An arginine on a strand of the Microvirga cold-shock protein meets the starting binder with both charge and hydrogen bonding, pairing with a glutamate while reaching the binder's backbone. The site around it includes more arginines, a patch of leucine and valine, and a proline-bearing loop.

Target sequence: MDHRFQIGQLVRPRETLLENTGIYEILRQLPSGPDGEPLYRIKAASGPVQRVVREADLLPASGSSRVAG

Starting minibinder, 93 residues: MKLKQLTYVIEPIKAKNGEKADLLSMLFEDDEYYYVYQVVEFKDAAFPVALIRVDKDLKKEEFSFPDKSKKEEFEGNVKKAYKKAMKKLKKLQ

Predicted structure:
């Protein structure tokens, strides 16, 4: 029941549902669904698009880009 | 049983105290039913307010509320948003 991804974390959807950046930010951890699966509201890194997705459909963002502390 | 996500609908609503919120209606399915899982989102909080189980022929539904307080405050919003979610489901078929 614990959410794996934290608010502000960059993620990308499994499968190629989005063609541009493919990078989203976790805006909110939503209450887990009726089957116990964690849910999220996510926002595209570029633009206004928001989505509601299951944890199982997300991966951590990958690549060499990161912000040093 | 694992549920497949189909779509969702978001509608603005007002809470009893006048505060603005969004009512999120998430549509899922398994082999036997469709489900509409409804969550109210305020700026700093989100919580479930209903779960509706619908037969695949779309003729019977069963509303469940997490408690009497949520039912009393949100039942009207829940039923209105459910109808919109069902319209969207029918367009997908």
């Amino acid at each position: 029941m614990d959410h794996r991804f934290q608010i502000g974390q960059l993620v990308r959807p499994r499968e190629t549902l989005l063609e541009n950046t493919g990078i989203y930010e976790i805006l909110r951890q939503l209450p887990s669904g009726p089957d116990g699966e964690p849910l999220y509201r996510i926002k595209a890194a570029s633009g206004p698009v928001q989505r509601v997705v299951r944890e199982a459909d997300l991966l951590p963002a990958s690549g060499s880009s990161r912000v040093a502390g | 049983m694992k549920l497949k996500q189909l779509t969702y609908v978001i509608e603005p609503i007002k809470a009893k105290n006048g505060e603005k919120a969004d009512l999120l209606s998430m549509l899922f399915e398994d082999d036997e039913y469709y489900y509409v899982y409804q969550v109210v989102e305020f700026k700093d909080a989100a919580f479930p307010v209903a779960l509706i189980r619908v037969d695949k022929d779309l003729k019977k539904e069963e509303f469940s509320f997490p408690d009497k307080s949520k039912k009393e405050e949100f039942e009207g919003n829940v039923k209105k948003a459910y109808k919109k979610a069902m319209k969207k489901l029918k367009k997908l078929q």

All structures and binding effects here are computed, and would need experiments to confirm them.

That arginine is target R28, and the glutamate is binder E41. Each variant edits the binder that is the current lead, initially the starting design.

## Variant 1: positions 2, 45 and 46

Which way does affinity move with K to E at position 2, A to L at position 45 and A to M at position 46?

Result: Downward, by prediction. The methionine settles against target R28, L30 and P31, but position 45 loses its backbone hydrogen bond to R28, and binder E41 leaves target L30. The added packing may not repay those losses.

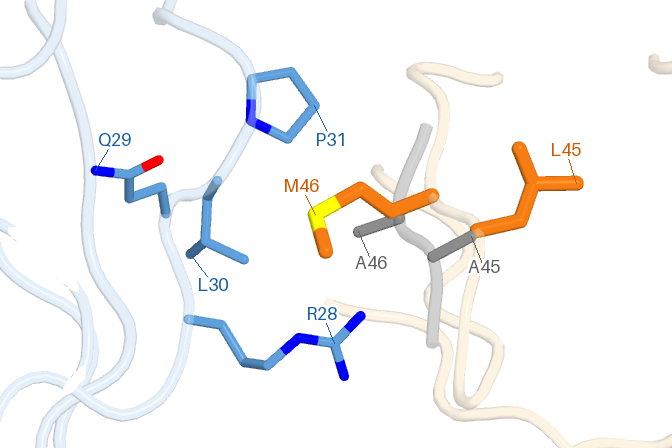
A to M at position 46 and A to L at position 45 near target R28, L30 and P31, with old side chains gray, new ones orange and target residues blue. Throughout, dashed lines are the polar contacts of just the one model drawn; a bond that most other predictions lack is treated as absent in the text.

## Variant 2: positions 5, 8 and 42

Do Q to L at position 5, Y to L at position 8 and F to L at position 42 damage binding?

Result: They do; predicted binding suffers badly. Binder Q5 and Y8 hydrogen-bond to the target backbone at V52 and Q50, which leucine side chains cannot do. Their replacements rest on target V52 and the binder shifts, though position 42 keeps its backbone bond to target R28. No single edit can be blamed.

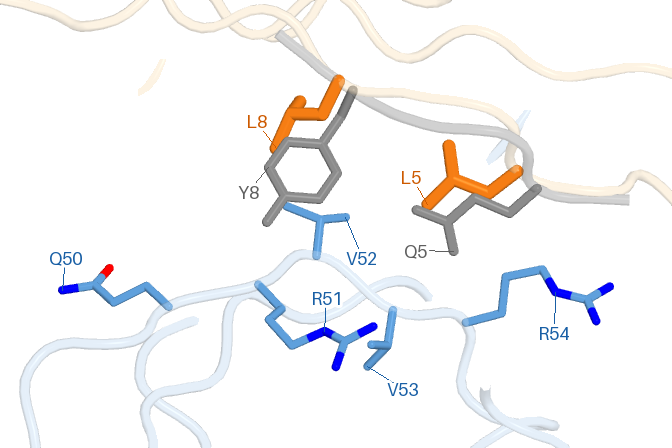
Y to L at position 8 and Q to L at position 5, beside target Q50 through R54.

## Variant 3: position 41

Does E to D at position 41 make a stronger or weaker binder?

Result: Neither; the prediction is comparable. The shorter acid gives up target L30 but still forms salt bridges with target R28 and R41, suggesting that the extra length is dispensable. The edit is not kept.

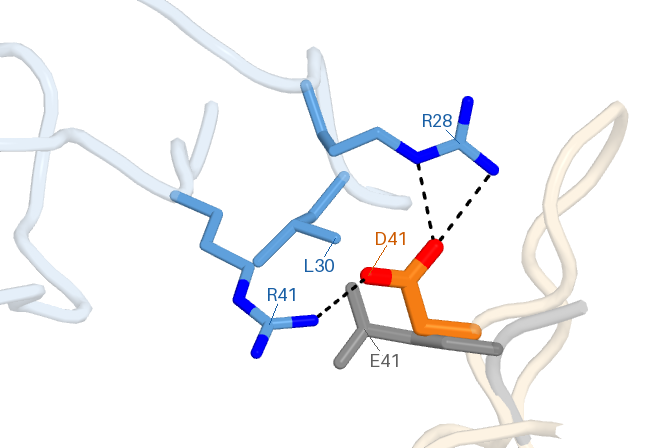
E to D at position 41, with target R28, L30 and R41.

## Variant 4: positions 8, 24 and 39

Is affinity gained or lost with Y to N at position 8, L to M at position 24 and V to W at position 39?

Result: Lost, by a wide computed margin. The variant cannot be placed reliably on the target, so its contacts are unknown. Tryptophan might be too large where valine meets target P31, but that is a guess.

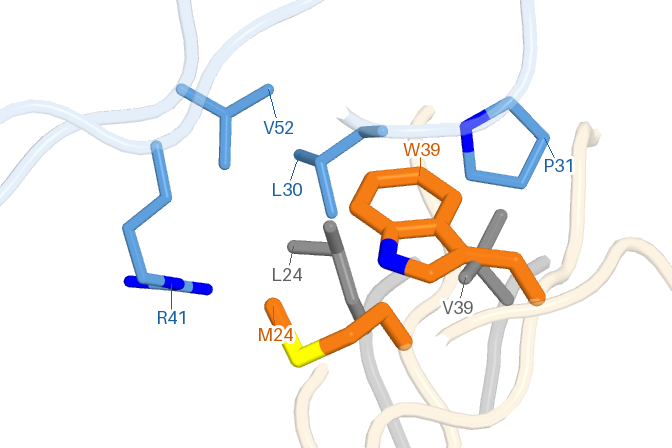
V to W at position 39 and L to M at position 24, with target L30, P31, R41 and V52.

## Variant 5: positions 24, 41, 44 and 48

L to I at position 24, E to W at position 41, D to Q at position 44 and P to W at position 48: keep or toss?

Result: Toss; predicted binding is far worse. No trustworthy arrangement emerges to explain why. Plausible costs include removing the acid that pairs with target R28 and R41, and the proline that lies against target P31.

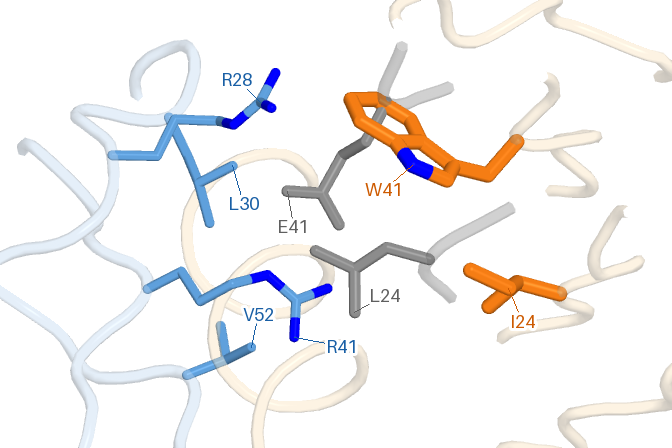
E to W at position 41 and L to I at position 24, laid onto the earlier design's pose beside target R28, L30, R41 and V52.

## Variant 6: position 24

How does L to I at position 24 look on its own?

Result: Unremarkable, with modelled binding about unchanged. Isoleucine covers target L30 and V52 as leucine does, although binder E41 slips off L30 and binder A45 loses its bond to target R28. This edit alone seems unlikely to explain variant 5. It is not kept.

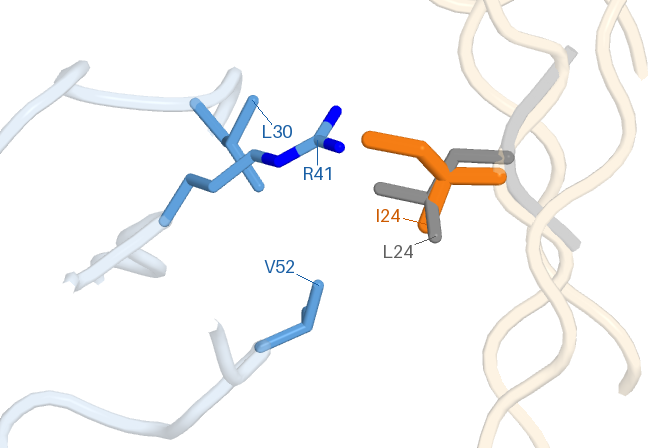
L to I at position 24, with target L30, R41 and V52.

## Variant 7: position 8

Where does affinity go with Y to F at position 8?

Result: Nowhere much, in the prediction. Removing the hydroxyl ends the hydrogen bond to the backbone of target Q50, but the ring stays on target R51 and V52, and binder I10 gains target R41 and V52. That bond appears replaceable. The current lead stands.

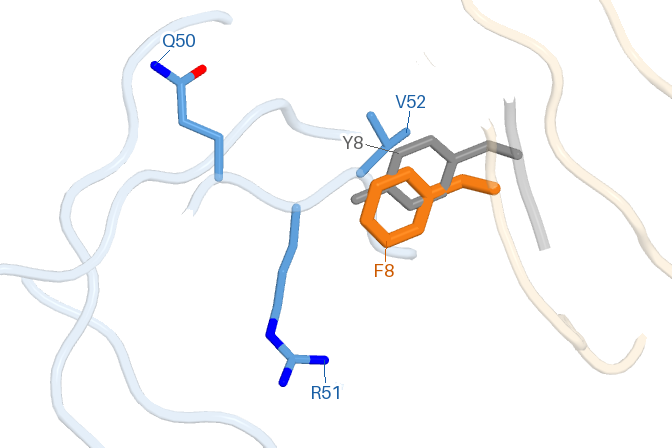
Y to F at position 8, with target Q50, R51 and V52.

## Variant 8: positions 1, 3, 8 and 45

Is binding harmed by M to F at position 1, L to V at position 3, Y to I at position 8 and A to L at position 45?

Result: It is; computed binding weakens. Binder F1 takes over packing against target P34 and D35, but position 3 loses its backbone hydrogen bonds to target D35 and R54. Binder I8 retains only target V52, and position 45 loses its bond to target R28. The cost may be spread across these changes.

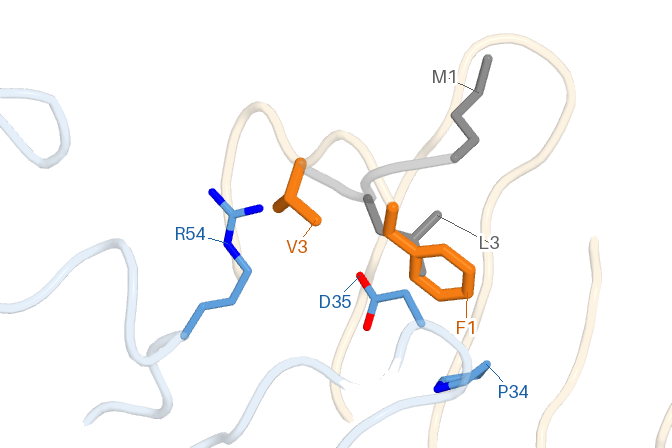
L to V at position 3 and M to F at position 1 near target P34, D35 and R54, with the old binder laid onto the new pose.

## Variant 9: positions 8, 37, 41 and 43

Is the binder stronger or weaker with Y to L at position 8, Y to F at position 37, E to D at position 41 and K to D at position 43?

Result: Weaker, as modelled. Binder positions 8, 37 and 43 lose hydrogen bonds to target Q50, S32 and R28, respectively, while much of the packing survives. Since the position 41 edit is neutral alone, suspicion falls on the others.

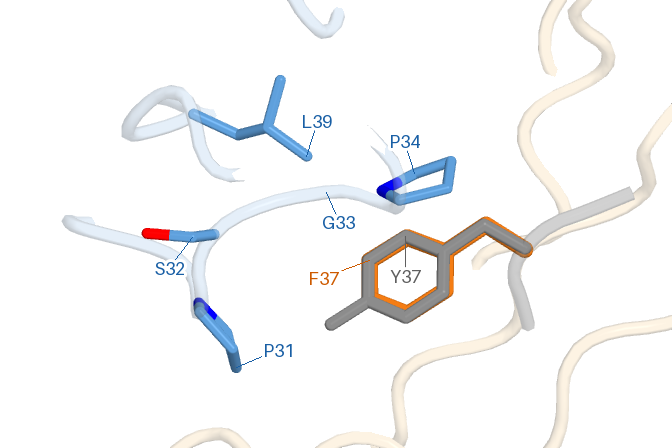
Y to F at position 37, with target P31 through P34 and L39.

## Variant 10: positions 8, 41 and 45

Does the binder gain or lose affinity with Y to S at position 8, E to D at position 41 and A to G at position 45?

Result: It gains predicted affinity and becomes the current lead. Serine hydrogen-bonds to the target backbone at V52, where tyrosine reaches for Q50, and binder I10 now lies against target R41, Q50 and V52. The small side chain may let this strand sit closer.

Binder D41 preserves the salt bridges, while G45 only grazes target R28 and binder L3 loosens its hold on the target loop. All three edits carry forward and share the credit.

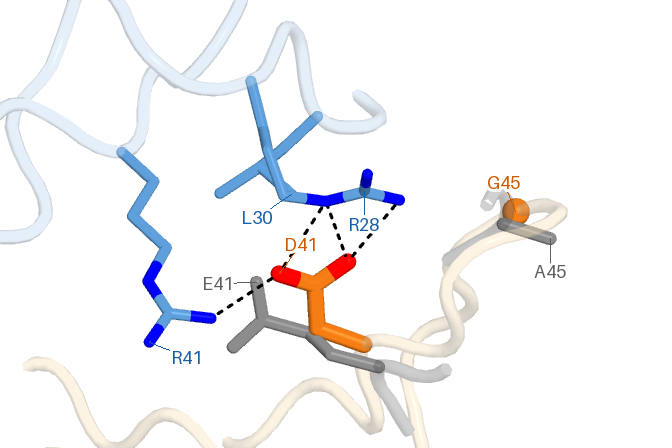
E to D at position 41 and A to G at position 45, with target R28, L30 and R41.

## Variant 11: position 24

L to F at position 24: keep or toss?

Result: Toss; computed binding falls sharply. The ring still meets target L30 and V52 and adds target R41, but binder I10 loses R41 and binder M26 loses target V53. The extra bulk probably disturbs its neighbours' fit.

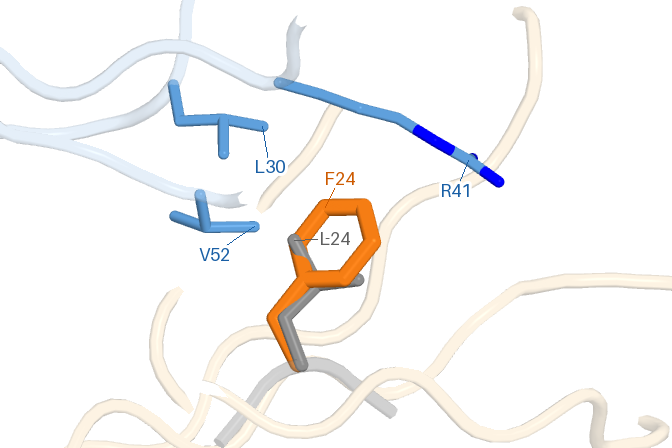
L to F at position 24, with target L30, R41 and V52.

## Variant 12: positions 24, 43 and 45

How do L to D at position 24, K to G at position 43 and G to A at position 45 look for binding?

Result: Very poor; predicted binding deteriorates steeply. The aspartate gains a salt bridge to target R41 but abandons target L30, and a charge beside greasy V52 is likely costly. Binder positions 42 and 43 also lose their backbone bonds to target R28, perhaps because glycine loosens the loop.

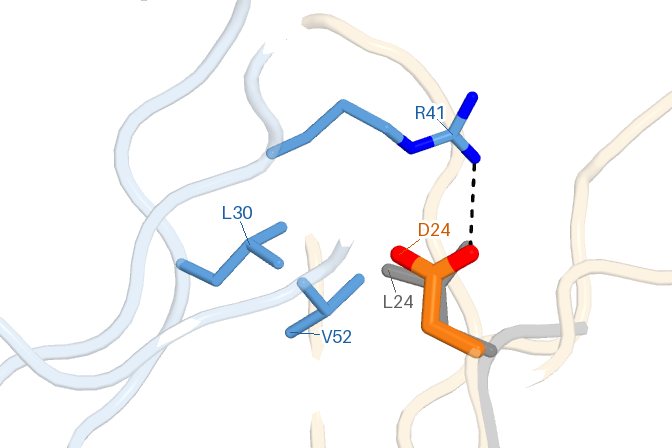
L to D at position 24, with target L30, R41 and V52.

## Variant 13: positions 8, 22, 37 and 45

Which direction does affinity take with S to Y at position 8, D to W at position 22, Y to I at position 37 and G to Q at position 45?

Result: Downward, in the model. Tryptophan cannot replace the salt bridge from binder D22 to target R41. Positions 8 and 37 lose their hydrogen bonds to the target backbone, and isoleucine reaches only target P34, where tyrosine also covers G33 and L39. Any of these could contribute.

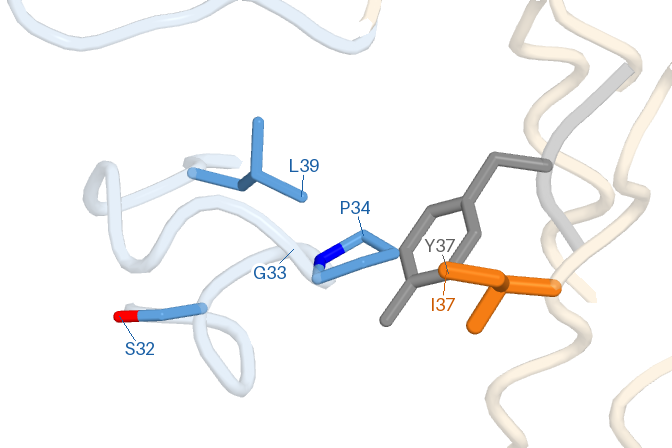
Y to I at position 37, with target S32, G33, P34 and L39.

## Variant 14: positions 4, 28, 41 and 42

Does binding suffer with K to M at position 4, F to W at position 28, D to Q at position 41 and F to N at position 42?

Result: It doesn't; predicted binding is stable. Glutamine trades the salt bridges for a hydrogen bond to target R41, and position 42 loses its bond to target R28. The tryptophan adds contact with target L39, which may compensate. None of these edits is kept.

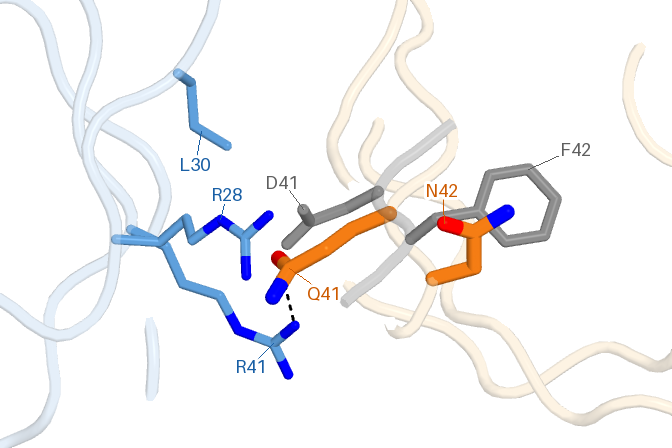
D to Q at position 41 and F to N at position 42, with target R28, L30 and R41.

## Variant 15: position 4

Would K to R at position 4 give a stronger or weaker binder?

Result: Stronger, by prediction, and this becomes the current lead. Lysine only brushes target L18 and R54, and arginine only R54. Binder L92 gains contact with target L18, but the contacts offer no clear explanation.

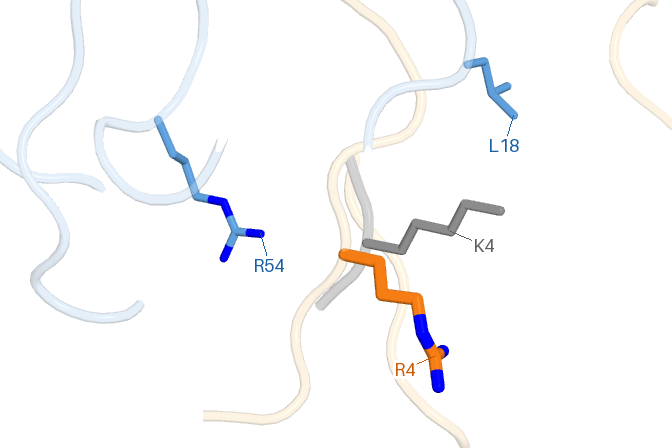
K to R at position 4, with target L18 and R54.

## Variant 16: position 5

Does Q to F at position 5 gain or lose affinity?

Result: It loses a great deal of computed affinity. Phenylalanine keeps target L17 and adds R54, but cannot hydrogen-bond to the backbone of target V52. Binder M26 also parts from target V53. The rigid ring may fit too awkwardly to make up for the lost bond.

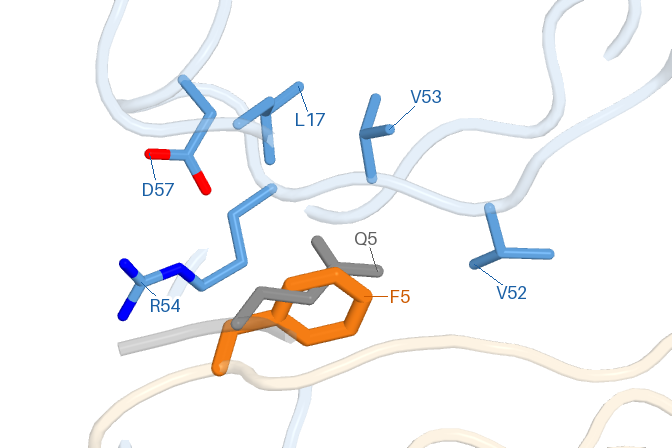
Q to F at position 5, with target L17, V52, V53, R54 and D57.

## Variant 17: positions 5, 28, 40 and 47

Q to L at position 5, F to Y at position 28, V to A at position 40 and F to I at position 47: keep or toss?

Result: Keep; predicted binding improves, and all four edits carry forward. Leucine also forfeits the bond to target V52, but nestles against target V53 and R54. Binder Y28 stays on target P34 while leaving R54, and positions 40 and 47 make no lasting target contact.

This suggests that shape, more than the missing bond, troubles variant 16. The same leucine appears in variant 2, however, so its value may depend on its neighbours, and it cannot take sole credit.

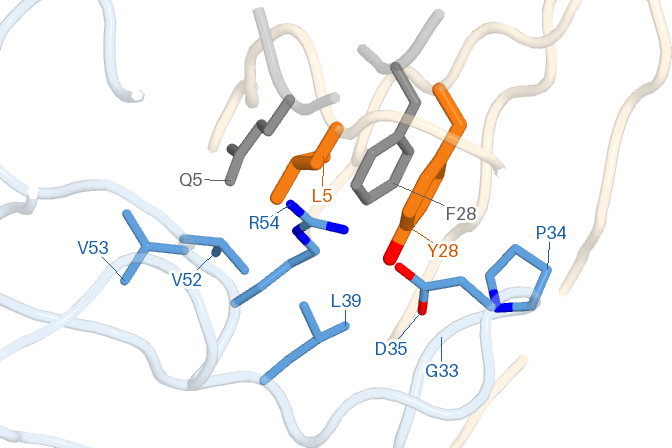
Q to L at position 5 and F to Y at position 28, with target G33 through D35, L39 and V52 through R54.

## The resulting design

Variant 17 is the best overall, and is predicted to bind far better than the start. It carries R4, L5, S8, Y28, A40, D41, G45 and I47.

Final sequence: MKLRLLTSVIEPIKAKNGEKADLLSMLYEDDEYYYVYQVADFKDGAIPVALIRVDKDLKKEEFSFPDKSKKEEFEGNVKKAYKKAMKKLKKLQ

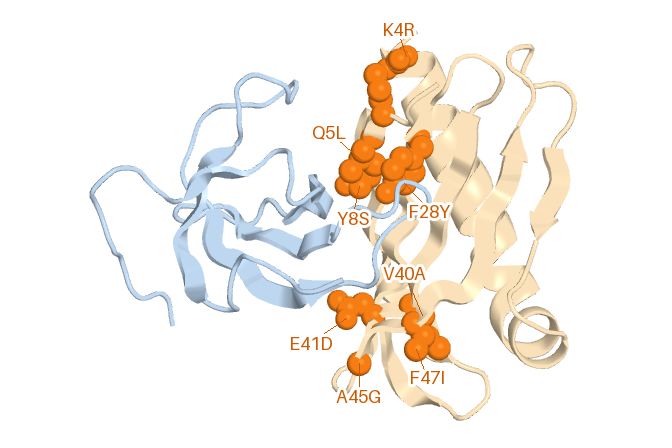
The whole final complex, with the target pale blue, the binder pale orange and side chains that differ from the start as orange spheres.

## What this target wants

At the centre, the predictions favor medium-sized hydrophobic side chains: leucine at binder position 24 over target L30 and V52, flanked by binder I10 and M26. Isoleucine is tolerated at 24, whereas phenylalanine fares badly, as does a variant carrying aspartate.

Around target R28 and R41, they favor acids at binder positions 22 and 41, with the backbone of positions 42 and 43 available for hydrogen bonding. The charge at binder 41 may be negotiable, since a glutamine variant holds level.

Along the target strand from Q50 to R54, the favored combination is a small hydrogen-bonding serine at binder position 8 and leucine at 5, with arginine at 4 helping for unclear reasons. Over the target loop, binder Y37 supplies both a broad ring and a hydrogen bond to target S32, supported by packing from binder L3, Y28 and P48.

The predictions argue against phenylalanine at binder positions 5 and 24. More tentatively, because those edits come in groups, they discourage leucine or isoleucine at 8, replacing the tyrosine at 37, and tryptophan at 39, 41 or 48.